Antibody design against a Melainabacteria thioredoxin

A tryptophan just ahead of the active-site cysteines is the landmark of this site on thioredoxin, a small redox protein, here from a Candidatus Melainabacteria bacterium. The binder is an antibody Fv. All structures and binding effects below are predicted by computation, not measured at the bench.

Target sequence: MYNIFMITKLDEKNFDEYTKSGLKVVEFFAEWCGYCKMQKPILEEMEKVNIGQIDAEKSPSIARKFNINGFPTMIIMKNGSEVDRLVGFHSKYDIMSVVMKYLK

Starting Fv: VH: QVQLVQSGAEVKKPGASVKVSCKASGYTFTNSISHWVRQAPGQGLEWMGWIDFFFDETNYAQKFQGRVTMTRDTSISTAYMELSRLRSDDTAVYYCARDLPNRPYTYYRAAHYWGQGTLVTVSS VL: DIQMTQSPSSLSASVGDRVTITCRASQSVVSFLNWYQQKPGKAPKLLIYAASKLQSGVPSRFSGSGSGTDFTLTISSLQPEDFATYYCQQTLFKPLTFGQGTKVEIK

Computed backbone of the complex, before any changes:
């Protein structure tokens, strides 16, 4: 209610459009991944950042493009390009610390 | 040094159950996935499932769903695999294996530590 | 289930030879591919994880490459202790399927 940021579910159909502009955090996950389940509520409470999620089992071609080799992995996208990444589970503070480097 | 020590060989009749244990000796890992993999005589490796010690969650290969139960006792760093309704084609060496240590809380799902194996023979 | 097909099924090579083993997945497994070595009567040993990452304590003559569906394990200079069976394993999809194995025999 207090913010309009929502997690966007991504696949081949919307990935390019979602990531082509602005600053986005793109999380790659798998359904079997316990740390991904633990990460989800943290991502849901984040403010002032747009977050997309990709199921690597359903969209392996996108996961391959970014050379994903562990879960969760968050790719920091700025205007269609990867500018940073976080591998593994991270706190809200850790994620925002990285994101803030690219807000300027 | 971490070692995984499994329970001894077992001989079972068709229809019975077997429960294999796998204890980590030395340092105890609390954030790890314990896999079970079997190998029939002269055959390759077959993944059966895993249990996540941290989340107490299981994931079984569909082939074993309904016959396999994987449990753990974190206080003694021991994983268990029970296979029920045994048949002759369940004769195999059963291995436990644990993933690389989680750091920083990343799933690589690469079995680094392996037990010595437990031969389970199912014969009439 | 994802089928993992190794080639060749067996090979014989001399000490010092470069040995290449391939693994093909029936669909993309991205880089979620491990390589294991197993000697007779012993448990498997992890060599390579995430397609190309060398496990600690594994000799640098072992390397892994590939992504998607096609993967390669290379032994740059075969040693006598490398007599073993080698397995690939994909770890993206449940069940975590192994290849059928490649037996390497030293002449």

Heavy-chain residues are marked HC, light-chain residues LC, and unmarked residues belong to the target. Numbering is sequential along each chain. Each round modifies the current lead, initially the starting Fv, and is compared with it.

Round 1 makes the replacement HC Y105->D in CDR-H3, where the tyrosine lies against Y35. The variant ranks lower and is dropped. It has no reliable modelled pose, so the cause is uncertain, though a charge may be unwelcome here.

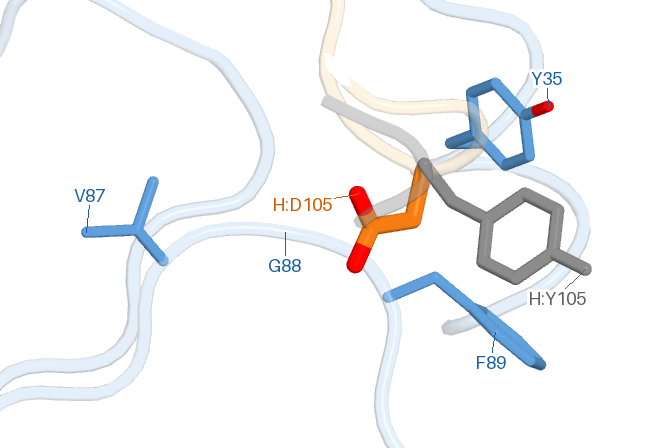
HC Y105->D near Y35 and F89, with the old side chain gray, the new one orange and target residues blue. Only one of the repeated predictions is pictured each time, with dashes for its possible hydrogen bonds; the text counts only contacts that most of the models share.

Round 2 pairs HC Y105->G with HC Y107->E. The first tyrosine touches Y35; the second covers W32 through Y35 and bonds backbone to backbone with F71. The pair is predicted to stabilize the complex greatly and becomes the current lead. HC G105 makes a backbone hydrogen bond with F89, while HC E107 keeps the F71 bond and adds hydrogen bonds to the backbone of G34 and Y35. These residues begin a helix, whose free amide groups plausibly suit a carboxylate, but neither replacement is tested alone.

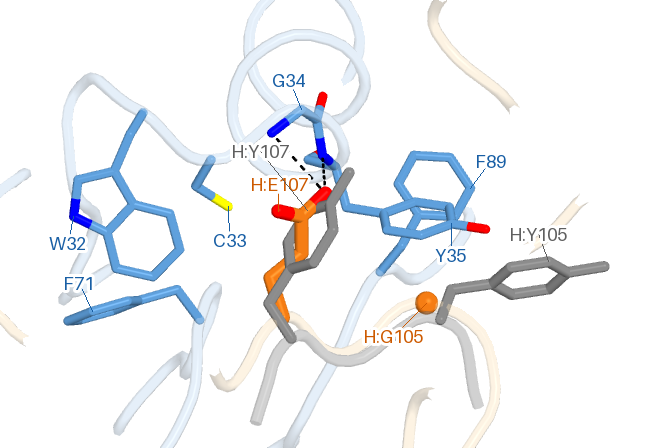
HC Y107->E and HC Y105->G with W32 through Y35, F71 and F89.

Round 3 combines HC S34->A, HC T106->V and LC T91->S. HC S34 has no steady target contact, HC T106 touches G70, and LC T91 grazes W32. The result ranks higher, and all three are carried forward. Only HC V106 changes partners, now resting on V87 and G88. A nonpolar side chain may suit that patch, although its share of the gain is unknown.

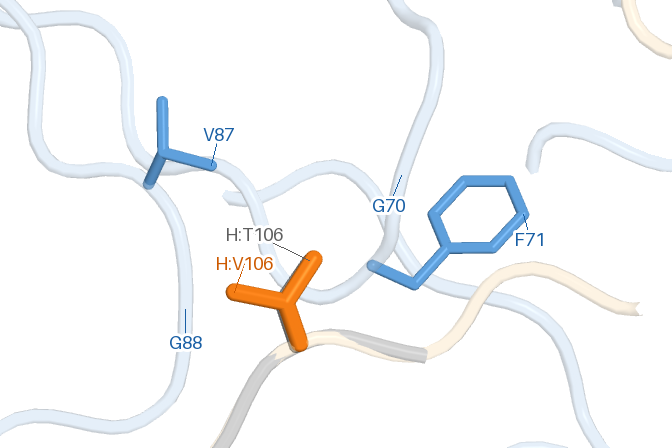
HC T106->V with G70, F71, V87 and G88.

Round 4 tries HC P104->W and LC F32->Y. The proline has no lasting contact, while the CDR-L1 phenylalanine lies along the loop from I68 to F71. A much weaker binder is expected, so the lead stays. The new residues add hydrogen bonds to the backbone of F89 and G70 respectively, but HC E107 loses its bond to Y35. Removing the proline or accommodating the hydroxyl may disturb the fit.

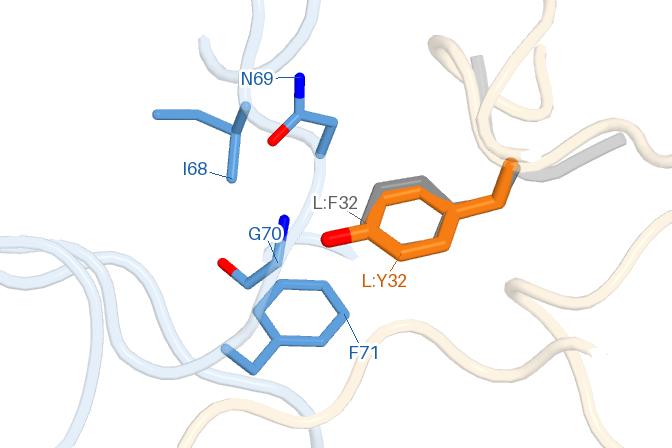
LC F32->Y beside I68 through F71.

In round 5, HC R109->Q alters a residue resting on W32, and LC F32->A removes the ring along I68 through F71. This variant ranks far lower. The glutamine still reaches W32, but the alanine holds no steady contact. Lost packing against the loop is a likely cost, though the glutamine may contribute.

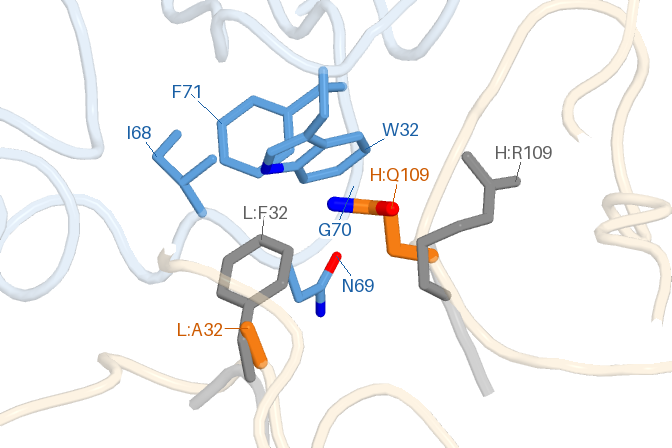
LC F32->A and HC R109->Q with W32 and I68 through F71.

Round 6 brings HC F54->V and HC F55->I to CDR-H2, where the first ring brushes Y35 and the second meets G34, Y35 and M38. The ranking is essentially unchanged, and the lead is retained. The valine skims M38 and the isoleucine touches K37. HC E107 loses its hold on Y35, while LC L96 gains contact with W32, so small losses and gains may cancel.

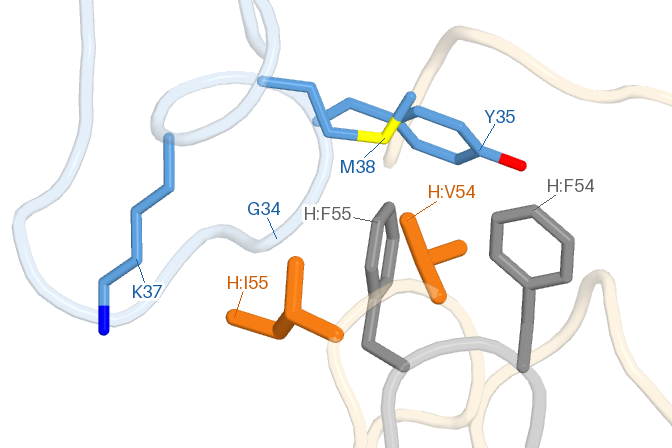
HC F55->I and HC F54->V with G34, Y35, K37 and M38.

Round 7 tests LC S28->R, at a CDR-L1 serine touching P60. It is predicted to destabilize the complex severely. The arginine keeps P60 and adds packing and a hydrogen bond with S61, so the contacts do not explain the loss.

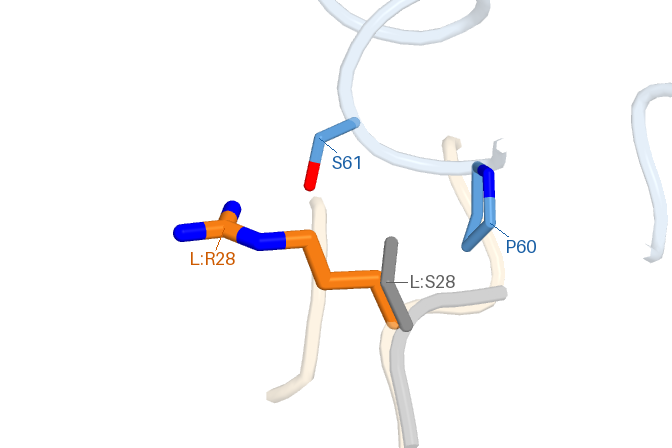
LC S28->R beside P60 and S61.

Round 8 joins HC F55->W, HC E107->Y and LC L92->A. HC F55 meets G34, Y35 and M38, and HC E107 bonds to the helix start and F71. LC L92, in CDR-L3, touches E57 and F71 and bonds to W32 through its backbone. The combination ranks far lower, with no dependable pose. Losing both the carboxylate and the leucine's packing could be responsible.

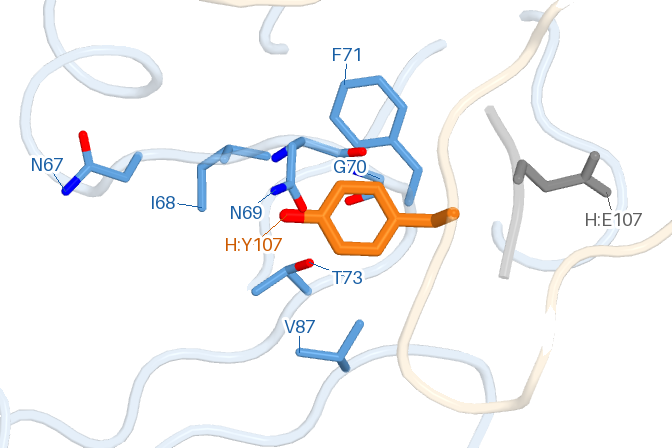
HC E107->Y laid onto the earlier design's pose, with N67 through F71, T73 and V87.

Round 9 applies HC E107->R and LC L92->S to the same helix-binding glutamate and the leucine against E57 and F71. The variant is expected to be a far weaker binder and cannot be placed with confidence. A positive charge should suit the helix amides poorly, and serine offers little nonpolar surface, but the effects cannot be separated.

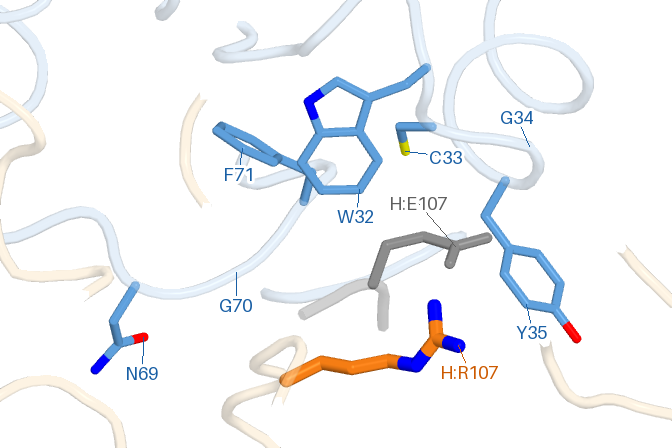
HC E107->R laid onto the earlier design's pose, with W32 through Y35 and N69 through F71.

Round 10 makes LC F93->Y, where the ring rests on E57. This is predicted to stabilize the complex, and the variant becomes the current lead. The tyrosine preserves the packing and adds a hydrogen bond to the E57 backbone, while LC K94 now touches W32. Since only a hydroxyl is added, that bond is the likely source of the gain.

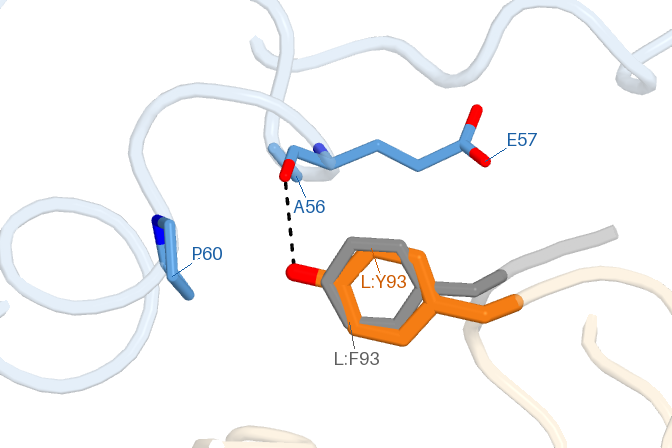
LC F93->Y with A56, E57 and P60.

Round 11 groups LC F32->Y, LC K53->R and LC L92->R. The old residues respectively line I68 through F71, graze N69, and contact W32, E57 and F71. The design ranks far below the lead and yields no trustworthy pose. A charge beside F71 may be costly, and LC Y32 also features in the round 4 loss.

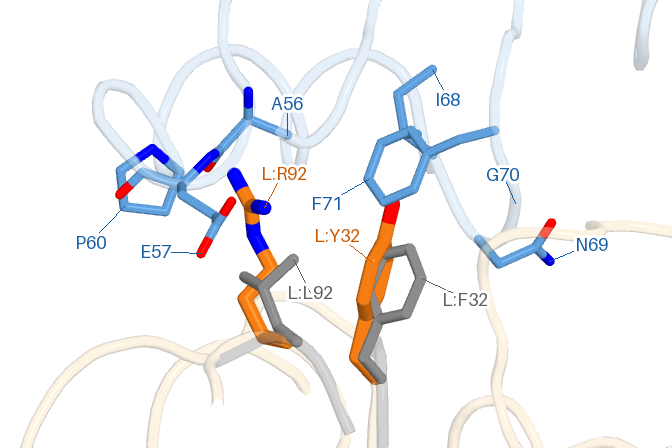
LC F32->Y and LC L92->R laid onto the earlier design's pose, with A56, E57, P60 and I68 through F71.

Round 12 tries HC R103->V, LC F32->L and LC Y93->R. HC R103 just reaches V87, LC F32 lines I68 through F71, and LC Y93 bonds to E57. A weaker binder is expected. The valine makes no steady contact, and the new arginine keeps the E57 backbone bond and adds a salt bridge. The leucine meets only N69 and F71, and LC L92 loses F71, so thinner packing may outweigh the charge pairing.

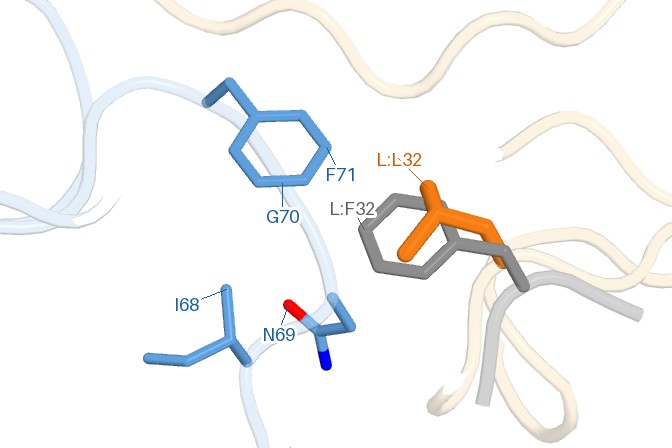
LC F32->L beside I68 through F71.

Round 13 restores the starting tyrosines with HC G105->Y and HC E107->Y, replacing residues bonded to F89 and to G34, Y35 and F71. The reversal is predicted to destabilize the complex greatly. Both rings find packing partners, and the backbone bonds to F89 and F71 survive, but those to G34 and Y35 disappear. This supports the glutamate's helix bonds as a source of the round 2 gain, without excluding a role for glycine.

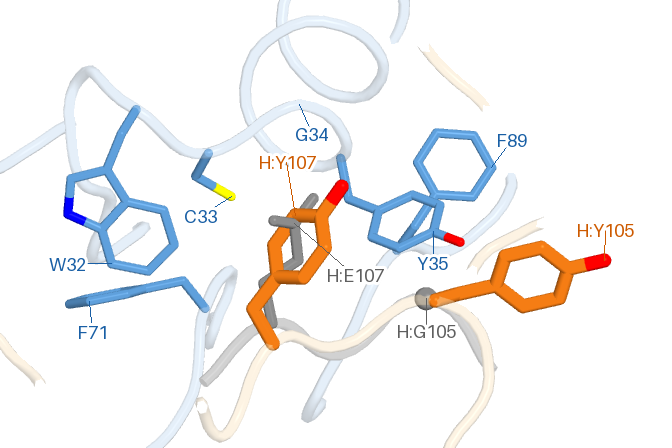
HC E107->Y and HC G105->Y with W32 through Y35, F71 and F89.

Round 14 combines LC F32->H, LC S91->Y and LC Y93->Q, whose old residues line I68 through F71, brush W32 and bond to E57 respectively. The ranking drops sharply, and no convincing pose emerges. A more polar ring on the loop or crowding near W32 might be the cause.

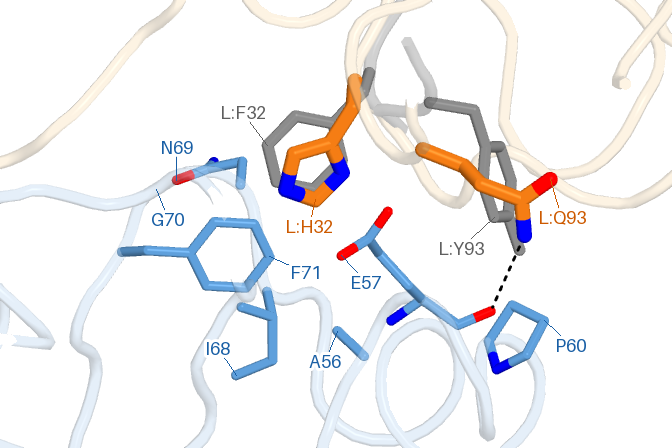
LC F32->H and LC Y93->Q with A56, E57, P60 and I68 through F71.

In round 15, HC E57->L removes a CDR-H2 salt bridge with K37, and LC F32->P replaces the ring along I68 through F71. This design is expected to bind much more weakly, and its placement is uncertain. Leucine cannot pair with the lysine, and proline may distort CDR-L1.

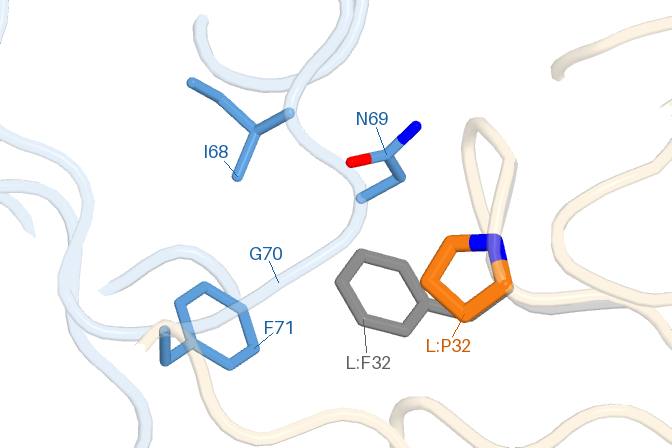
LC F32->P laid onto the earlier design's pose, beside I68 through F71.

Round 16 enlarges two side chains with LC V30->L and LC L92->W. The valine touches P60, A63 and R64, and the leucine W32, E57 and F71. The pair ranks far lower. LC L30 loses P60, while LC W92 reaches A56 and P60 but lacks the backbone bond to W32. LC Y93 also leaves E57, and framework residue LC S67 loses its bond to R64, suggesting that the bulk displaces useful neighbours.

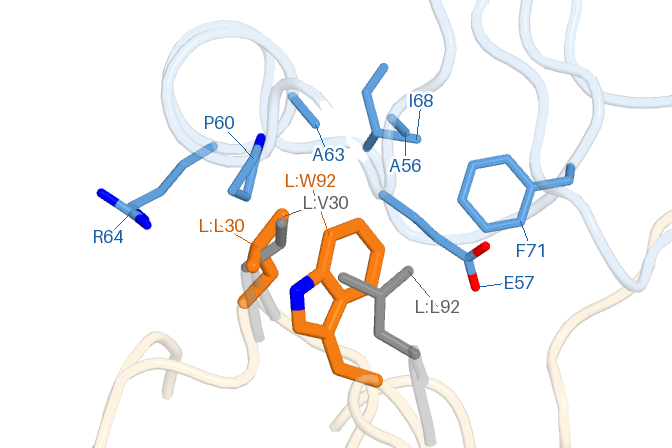
LC L92->W and LC V30->L with A56, E57, P60, A63, R64, I68 and F71.

Round 17 makes HC R109->Y, at the arginine resting on W32. The prediction is a strongly destabilized complex. The tyrosine still touches W32, so the contacts offer little explanation. Arginine may supply a cation–π attraction to the indole, which the glutamine of round 5 also lacks.

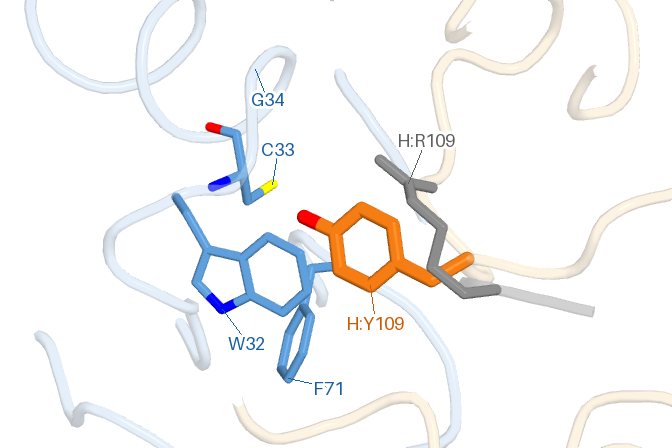
HC R109->Y with W32, C33, G34 and F71.

The best design is the round 10 lead, carrying HC S34->A, HC Y105->G, HC T106->V, HC Y107->E, LC T91->S and LC F93->Y. It ranks far above the start and has a confidently predicted interface.

Final Fv: VH: QVQLVQSGAEVKKPGASVKVSCKASGYTFTNSIAHWVRQAPGQGLEWMGWIDFFFDETNYAQKFQGRVTMTRDTSISTAYMELSRLRSDDTAVYYCARDLPNRPGVEYRAAHYWGQGTLVTVSS VL: DIQMTQSPSSLSASVGDRVTITCRASQSVVSFLNWYQQKPGKAPKLLIYAASKLQSGVPSRFSGSGSGTDFTLTISSLQPEDFATYYCQQSLYKPLTFGQGTKVEIK

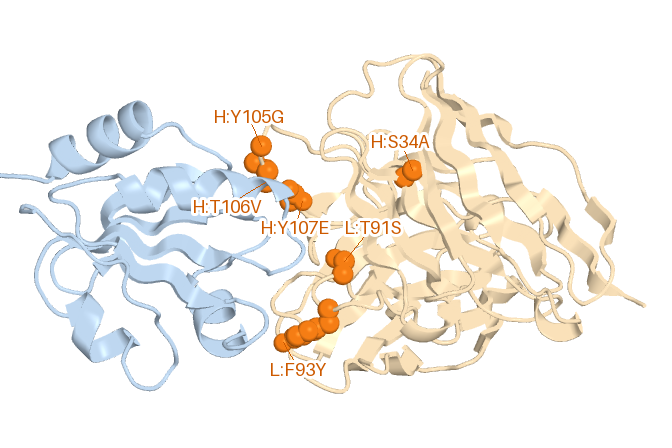
The whole final complex, with the target pale blue, the binder pale orange and side chains that differ from the start as orange spheres.

For this target, the predictions favor glutamate at HC 107 facing the G34 and Y35 backbone, together with glycine at HC 105 and, less certainly, valine at HC 106. W32 is best served by arginine at HC 109, alongside HC W50 and LC L92. The I68 to F71 loop appears to want phenylalanine at LC 32 and a medium-sized nonpolar residue at LC 92, although neither position is varied alone. Tyrosine at LC 93 suits E57, and HC E57 supplies a partner for K37. HC 54 and 55 tolerate smaller nonpolar residues. The predictions argue against aspartate at HC 105, tyrosine at HC 109, arginine at LC 28, and added bulk at LC 30 and 92 together, even where a replacement creates new contacts.